# Substitutions in a nanobody directed at a DUF4180 protein

Target, a DUF4180 domain-containing protein from Alphaproteobacteria: MTGQVTDIGALRAFVWNAEGPLLATSRDASDLVGEAFSADARLVVVPVERLGGDFLKLSSGLAGEVLQKFVNYGLKIAILGDVSAASAASGPLRDFIYESNRGKSVWFAPDMAALEALVARG

Starting binder, a nanobody (VHH): QLQLVESGGGLVQAGGSMRLSCAASGFSDNLRMGWHRQAPGKQRELVAKIFAEFTKYDDSVKGRFTISRDNTKNTVYLQMNSLKVEDTAVYYCAALIRGDLPTYKYWGQGTQVTVSS

Modelled complex:
């Protein structure tokens, strides 16, 4: 399974399906960048169900490596879904989400309405 | 500033091969590049595109055409093998700056490829 292309605000987005292999490695991130490139997308949306188990544990380095890869390729990336339990359990993750959402490249949104608001803000 | 200059076009017999080149000044690793073609009376269509290690081909040329990049020469190539009469078109090199625009902004002047039977 791959994903669907849709417009979210002014951005052409590639939205990964919730079912499928996990985003667990740098190679998985590279494959996703390739799918976004094929779709001419400017935004990639990853449902939380597709995150590997260590992604939200910042000490693993996985989130940093994966998210920076998208930024380096000039793609916006959004994590879509509820991460409140992980955020409550980790001050560093909470701070990372807060600072990410103040920017223009990496977003954490609990649902599509919140993501649309982040895209509209720019 | 980004400039694109195509070369390598011409006349070739069906079944033959030809290599197009696109020299880019100001080229960077983040530059999305591609080859498009326009046959008389038809809309311009994507042939192949390249970005970093990623490539994509139109189904009509898959297996016959290869896009590649030589960063040391700031040049993108289109190797065209097993050419068919329906490949006859003006071929354009195009580029998109990373993160700036949703569509190709920079275009070369085009090079004619004519495939004779």
């Amino acid at each position: 399974m791959t994903g669907q292309v849709t417009d979210i605000g002014a951005l052409r987005a590639f939205v990964w399906n919730a079912e499928g292999p996990l985003l667990a490695t740098s190679r998985d991130a590279s494959d996703l960048v390739g799918e976004a490139f094929s779709a001419d997308a400017r935004l990639v949306v990853v449902p939380v169900e597709r995150l590997g188990g260590d992604f939200l544990k910042l000490s693993s380095g996985l989130a940093g490596e994966v998210l920076q890869k998208f930024v380096n390729y000039g793609l916006k990336i959004a994590i879509l879904g509820d991460v409140s339990a992980a955020s409550a359990a980790s001050g560093p993750l909470r701070d990372f989400i807060y600072e990410s959402n103040r920017g223009k490249s990496v977003w954490f949104a609990p649902d599509m309405a919140a993501l649309e608001a982040l895209v509209a803000r720019g | 500033q980004l400039q694109l200059v195509e070369s390598g076009g011409g006349l070739v017999q069906a079944g033959g091969s030809m290599r197009l080149s696109c020299a880019a000044s100001g080229f960077s690793d983040n530059l999305r590049m591609g080859w498009h073609r326009q046959a008389p009376g038809k809309q311009r269509e994507l042939v192949a595109k390249i970005f970093a290690e990623f490539t994509k081909y139109d189904d009509s040329v898959k297996g016959r055409f290869t896009i590649s990049r030589d960063n040391t020469k700031n040049t993108v190539y289109l190797q065209m093998n097993s050419l068919k009469v329906e490949d006859t078109a003006v071929y354009y090199c195009a580029a998109l700056i990373r993160g700036d625009l949703p569509t190709y902004k920079y275009w070369g002047q085009g090079t004619q490829v004519t495939v004779s039977s």

The site combines helical target residues, including Phe37, Ser38 and Tyr73, with loop residues such as Asp40, Arg42 and Gly74. The binder's CDR2 loop lays Phe51 and Phe54 against the two aromatic rings and pairs Lys49 with the aspartate, while CDR3 reaches the target's loops. Numbering is sequential along each chain and follows no antibody scheme.

All structures and outcomes here are computed predictions, not laboratory measurements. Each design is built from and compared with the reference, the best design so far.

## 1. Thr55 to Leu and Arg98 to Phe

This pair is a large predicted gain for binding over the starting nanobody. In CDR3, Arg98 hydrogen-bonds to the backbone of target Asn72 and rests on Gly74; Phe98 instead lies against target Arg42 and Leu75, whose hydrocarbon portions plausibly suit a ring. Binder Arg32 also gains a hydrogen bond to the backbone of target Tyr73. In CDR2, position 55 only grazes target Phe37 before and after, but the two effects cannot be separated. Both substitutions enter the reference.

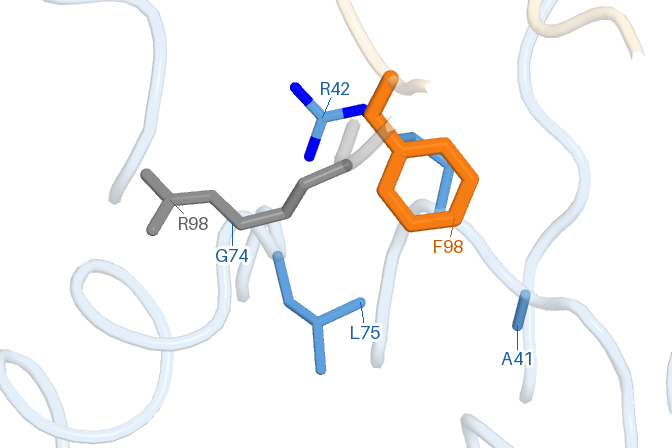
Arg98 (gray) to Phe (orange) beside target Ala41, Arg42, Gly74 and Leu75 (blue), with the old binder laid onto the new pose. In every panel, a dashed line is a polar contact in that particular model; the discussion ignores those that don't recur across predictions.

## 2. Ile50 to Tyr

Carrying Ile50 to Tyr, the binder is predicted to interact far more weakly than the reference. Ile50, in CDR2, scarcely reaches target Phe37, yet the variant cannot be placed reliably on the target. So slight a contact does not explain the loss; the larger ring may disturb neighbouring binder residues. Ile50 stays.

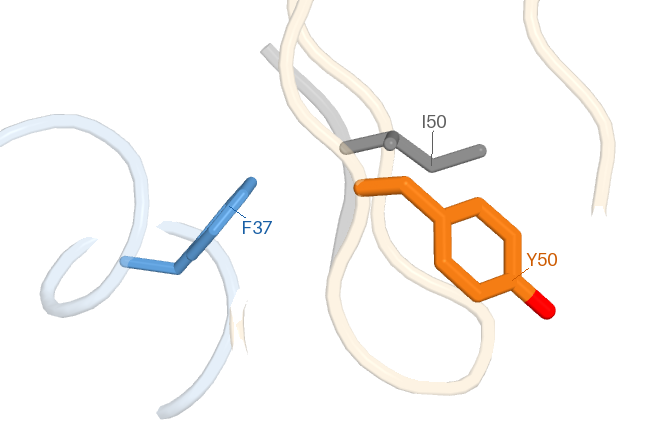
Ile50 to Tyr beside target Phe37.

## 3. Arg32 to Ile and Phe51 to Tyr

Relative to the reference, this pair is expected to bind far worse. Arg32, in CDR1, leans on target Phe37 and bonds to the backbone of Tyr73, while binder Phe51 contacts both residues. The variant has no dependable binding geometry. Isoleucine cannot supply the side-chain hydrogen bond, and tyrosine brings a hydroxyl into an aromatic cluster, so either could be responsible. Neither is kept.

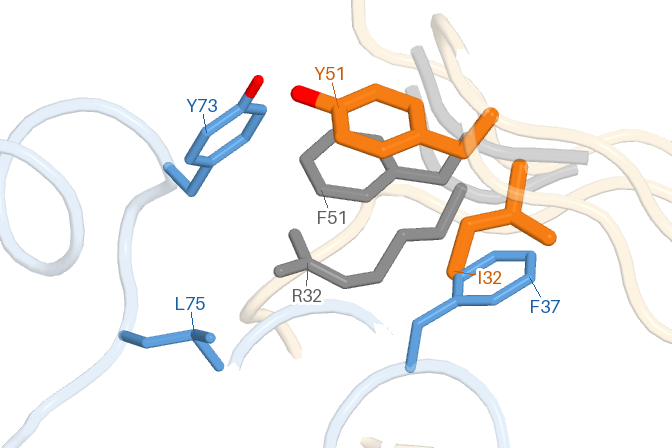
Arg32 to Ile and Phe51 to Tyr beside target Phe37, Tyr73 and Leu75.

## 4. Lys105 to Arg

Think of Lys105 to Arg as a predicted downgrade to binding. The CDR3 lysine forms a salt bridge with target Asp40, which the arginine only brushes, and binder Arg32 loses its packing against target Phe37. Charge is conserved, so the shape of the charged group appears to matter. Lys105 stays.

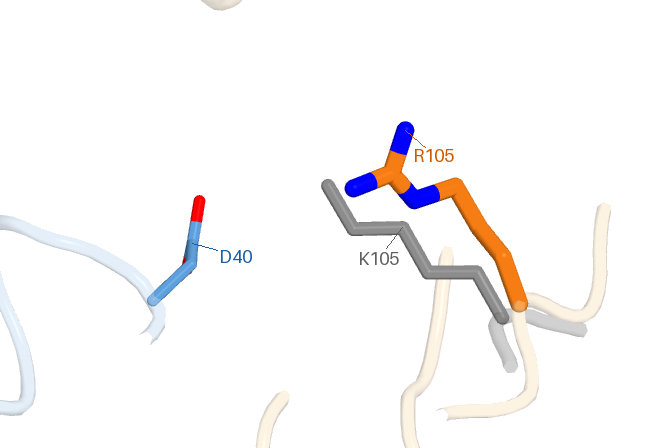
Lys105 to Arg beside target Asp40.

## 5. Gly99 to Leu and Thr103 to Ser

Together, these substitutions are a large loss for modelled binding. Both original CDR3 residues lightly touch target Arg42, and the variant finds no convincing placement. Leucine might crowd or restrict the loop, but the contacts leave the cause open. The reference is unchanged.

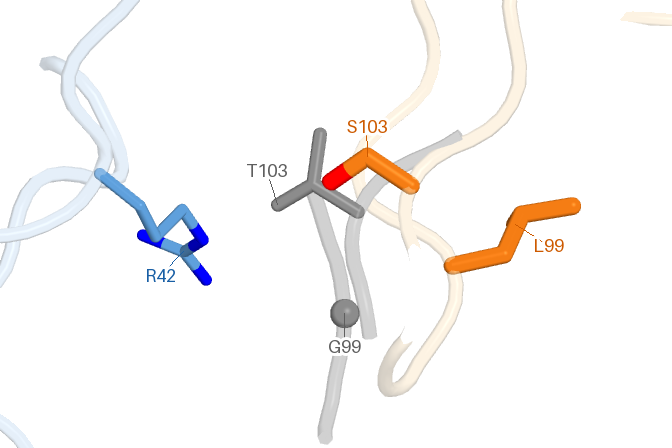
Gly99 to Leu and Thr103 to Ser beside target Arg42.

## 6. Leu55 to Lys and Leu96 to Phe

With this pair, the computed interaction is much weaker than that of the reference. Position 55 remains at the fringe of target Phe37. In CDR3, Leu96 sits against target Asp40, whereas Phe96 makes no consistent contact. The ring may fit poorly, although the new charge at 55 could also contribute. Both leucines stay.

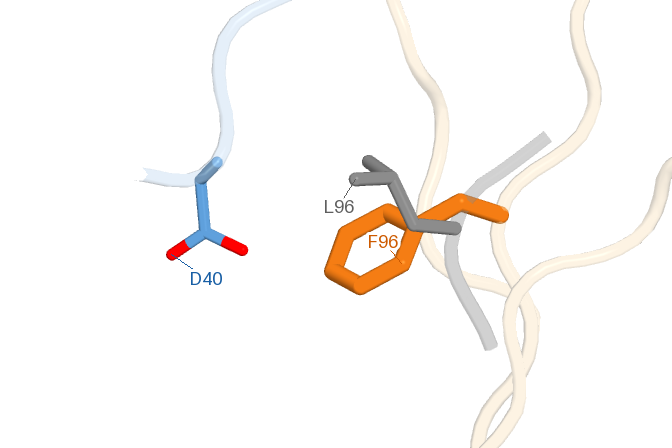
Leu96 to Phe beside target Asp40.

## 7. Lys56 to Leu and Asp100 to Glu

Compared with the reference, this design is predicted to bind much worse. In CDR2, Leu56 preserves the lysine's packing against target Ser38 but loses its hydrogen bond. In CDR3, Asp100 forms a salt bridge with target Lys104, while the longer Glu100 merely skims that residue and target Arg42. The lost polar interactions are a likely cause, and the pair is discarded.

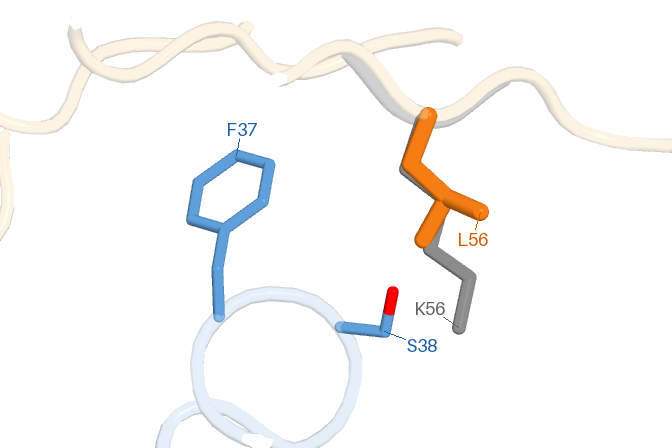
Lys56 to Leu beside target Phe37 and Ser38.

## 8. Phe51 to Ile and Phe54 to Asn

This pair amounts to a severe downgrade in predicted binding. Both binder rings meet target Phe37 and Tyr73, and Phe54 also covers target Val33 and Gly34. Without them, the binder's position is uncertain. A smaller branched chain and a polar amide probably cannot cover this nonpolar helical surface as well. Both rings stay.

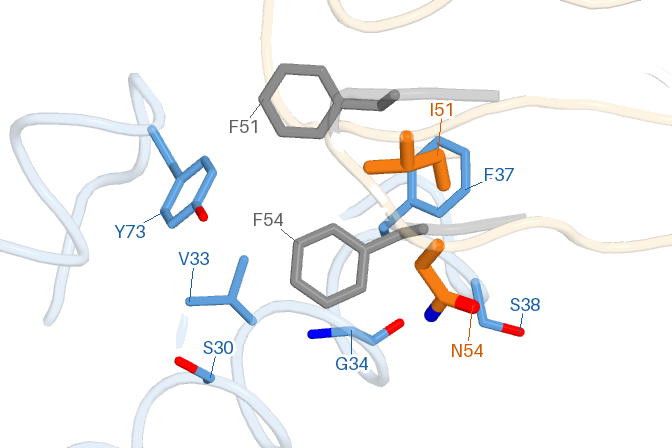
Phe51 to Ile and Phe54 to Asn near target Val33, Gly34, Phe37 and Tyr73, with the variant laid onto the earlier pose.

## 9. Pro102 to Ser

Pro102 to Ser is a predicted gain for binding. Neither residue holds a steady contact with the target, but the neighbouring binder Leu101 now reaches target Gly122. The benefit therefore seems indirect: removing proline's backbone constraint may let CDR3 settle differently. This design becomes the reference.

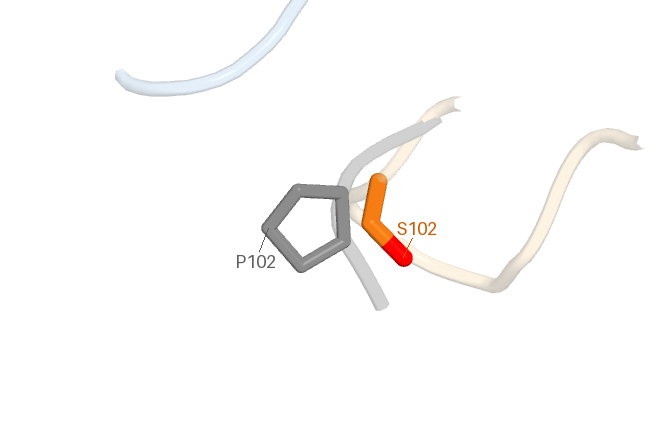
Pro102 to Ser, with no target residue close enough to be drawn.

## 10. Lys49 to Phe and Phe54 to Arg

Carrying both substitutions, the binder is expected to hold the target far more weakly than the reference does. Lys49 lies along target Phe37 and Ser38, hydrogen-bonds to their backbones and forms a salt bridge with Asp40. Phenylalanine can make none of those polar links, and Arg54 puts a charge where a ring covered the helical patch. No reliable complex emerges, and neither substitution is kept.

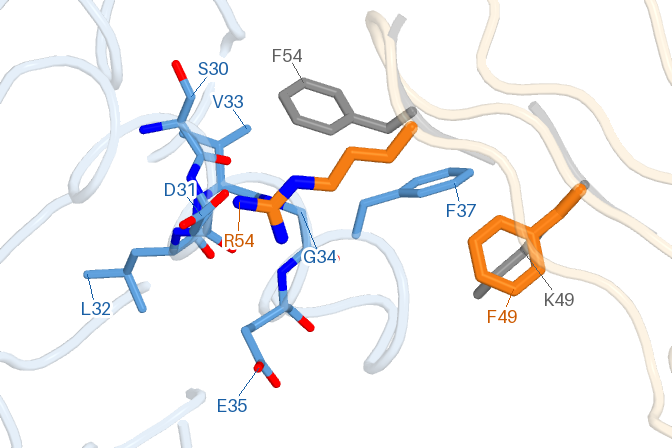
Lys49 to Phe and Phe54 to Arg near target Ser30, Val33, Gly34 and Phe37, with the variant laid onto the earlier pose.

## 11. Ile50 to Phe and Phe51 to Leu

Relative to the reference, modelled binding is far worse with this pair. Position 50 still grazes target Phe37, and Leu51 still meets target Phe37 and Tyr73. However, binder Arg32 loses its hold on both residues, and Lys49 no longer packs against target Ser38. These indirect losses apparently outweigh new packing between binder Asp100 and target Lys104. The reference stands.

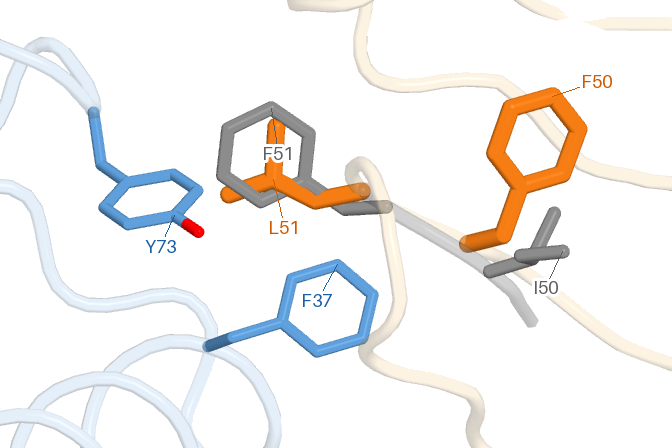
Ile50 to Phe and Phe51 to Leu beside target Phe37 and Tyr73.

## 12. Arg32 to Val and Phe98 to Tyr

Consider this pair a large downgrade to computed binding. Val32 keeps contact with target Phe37 but lacks the bond to the Tyr73 backbone. Tyr98 leaves target Arg42 for Phe37 and Leu75, bonding to the Phe37 backbone, and the binder shifts. Its Lys56 gains a bond to the backbone of target Ser38, but Lys49 loses that serine and Leu96 loses target Asp40. The new bonds seem not to repay the disruption, and the pair is dropped.

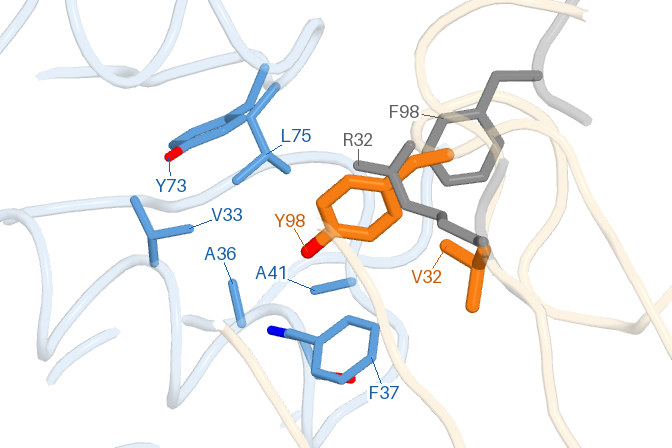
Arg32 to Val and Phe98 to Tyr near target Phe37, Tyr73 and Leu75, with the old binder laid onto the new pose.

## 13. Phe54 to Ile and Gly99 to Val

These substitutions are a large predicted loss for binding. Phe54 spans target Ser30, Val33, Gly34, Phe37 and Tyr73, while the backbone of binder Gly99 bonds to target Arg42. The variant cannot be positioned with confidence. Isoleucine may be a poor replacement for a flat ring, or valine may strain CDR3. Neither is carried forward.

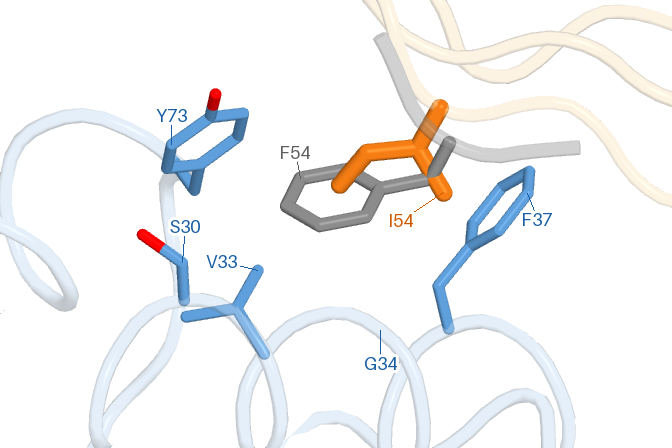
Phe54 to Ile beside target Ser30, Val33, Gly34, Phe37 and Tyr73.

## 14. Glu53 to Trp

With Glu53 to Trp, the modelled interaction is far weaker than that of the reference. The CDR2 glutamate hydrogen-bonds to target Tyr73, and the tryptophan variant has no well-defined placement. Here a single substitution is responsible, probably through the lost hydrogen-bond acceptor, the added bulk or both. Glu53 stays.

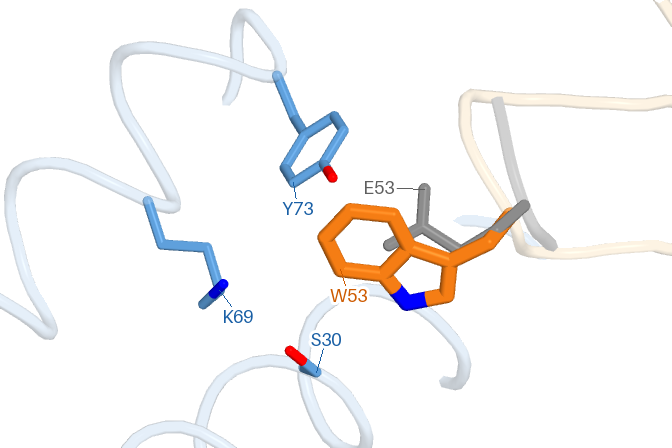
Glu53 to Trp beside target Ser30, Lys69 and Tyr73.

## 15. Arg32 to Ile and Phe51 to Tyr, with Ser102 present

Against the current reference, the pair from design 3 is again predicted to bind far worse. The original residues still engage target Phe37 and Tyr73, and replacing them again leaves the complex uncertain. Ser102 in CDR3 evidently does not compensate, and the reference is retained.

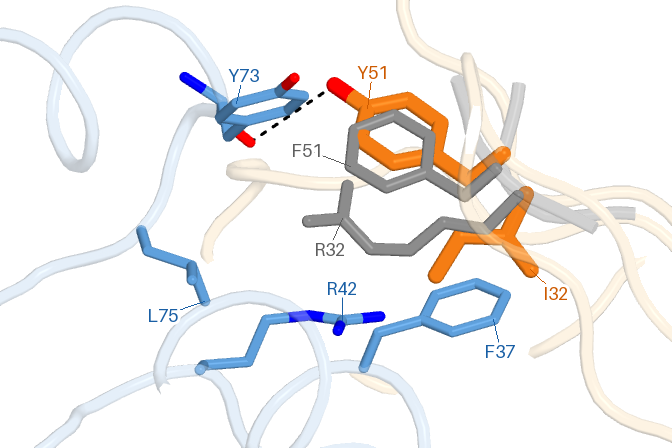
Arg32 to Ile and Phe51 to Tyr beside target Phe37, Arg42, Tyr73 and Leu75.

## 16. Gly99 to Glu and Leu101 to Phe

Think of this pair as a predicted upgrade to binding. Leu101 contacts target Leu11 and Gly122; Phe101 keeps these and adds target Lys76, Lys104, Trp107 and Val119. Nonpolar side chains and lysine stems plausibly suit the broader ring. Glu99 loses glycine's backbone bond to target Arg42, but binder Asp100 gains one. The wider packing is an appealing explanation, though neither substitution is tested alone. Both are kept.

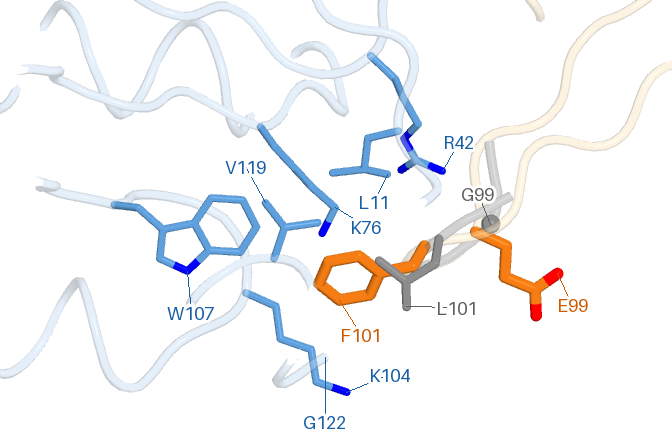
Gly99 to Glu and Leu101 to Phe among target Leu11, Arg42, Lys76, Lys104, Trp107, Val119 and Gly122.

## The best design and what the target wants

Design 16 is the best overall: QLQLVESGGGLVQAGGSMRLSCAASGFSDNLRMGWHRQAPGKQRELVAKIFAEFLKYDDSVKGRFTISRDNTKNTVYLQMNSLKVEDTAVYYCAALIFEDFSTYKYWGQGTQVTVSS

It carries Thr55 to Leu, Arg98 to Phe, Gly99 to Glu, Leu101 to Phe and Pro102 to Ser. Its interface is modelled with confidence, and it is predicted to bind far better than the starting nanobody.

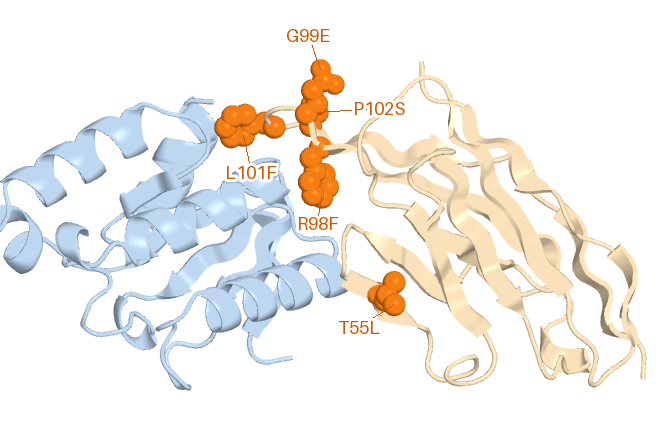
The final complex, with the target pale blue, the binder pale orange and side chains that differ from the start as orange spheres.

The predictions favor a binder that surrounds target Phe37 and Tyr73 with phenylalanines at 51 and 54, supported by hydrogen bonds from Arg32 and Glu53. Near target Ser38 and Asp40, they favor lysines at binder positions 49, 56 and 105 and leucine at 96. In CDR3, they favor phenylalanine at 98 against target Arg42, phenylalanine at 101 in the patch around target Trp107, aspartate at 100 and serine over proline at 102. Many of these preferences rest on paired substitutions and remain inferences.

The predictions argue against large aromatics at binder positions 50 and 53, replacing the CDR2 rings, and trading hydrogen-bonding side chains for nonpolar ones. Even an exchange that preserves charge, such as Lys105 to Arg, can weaken predicted binding to this target.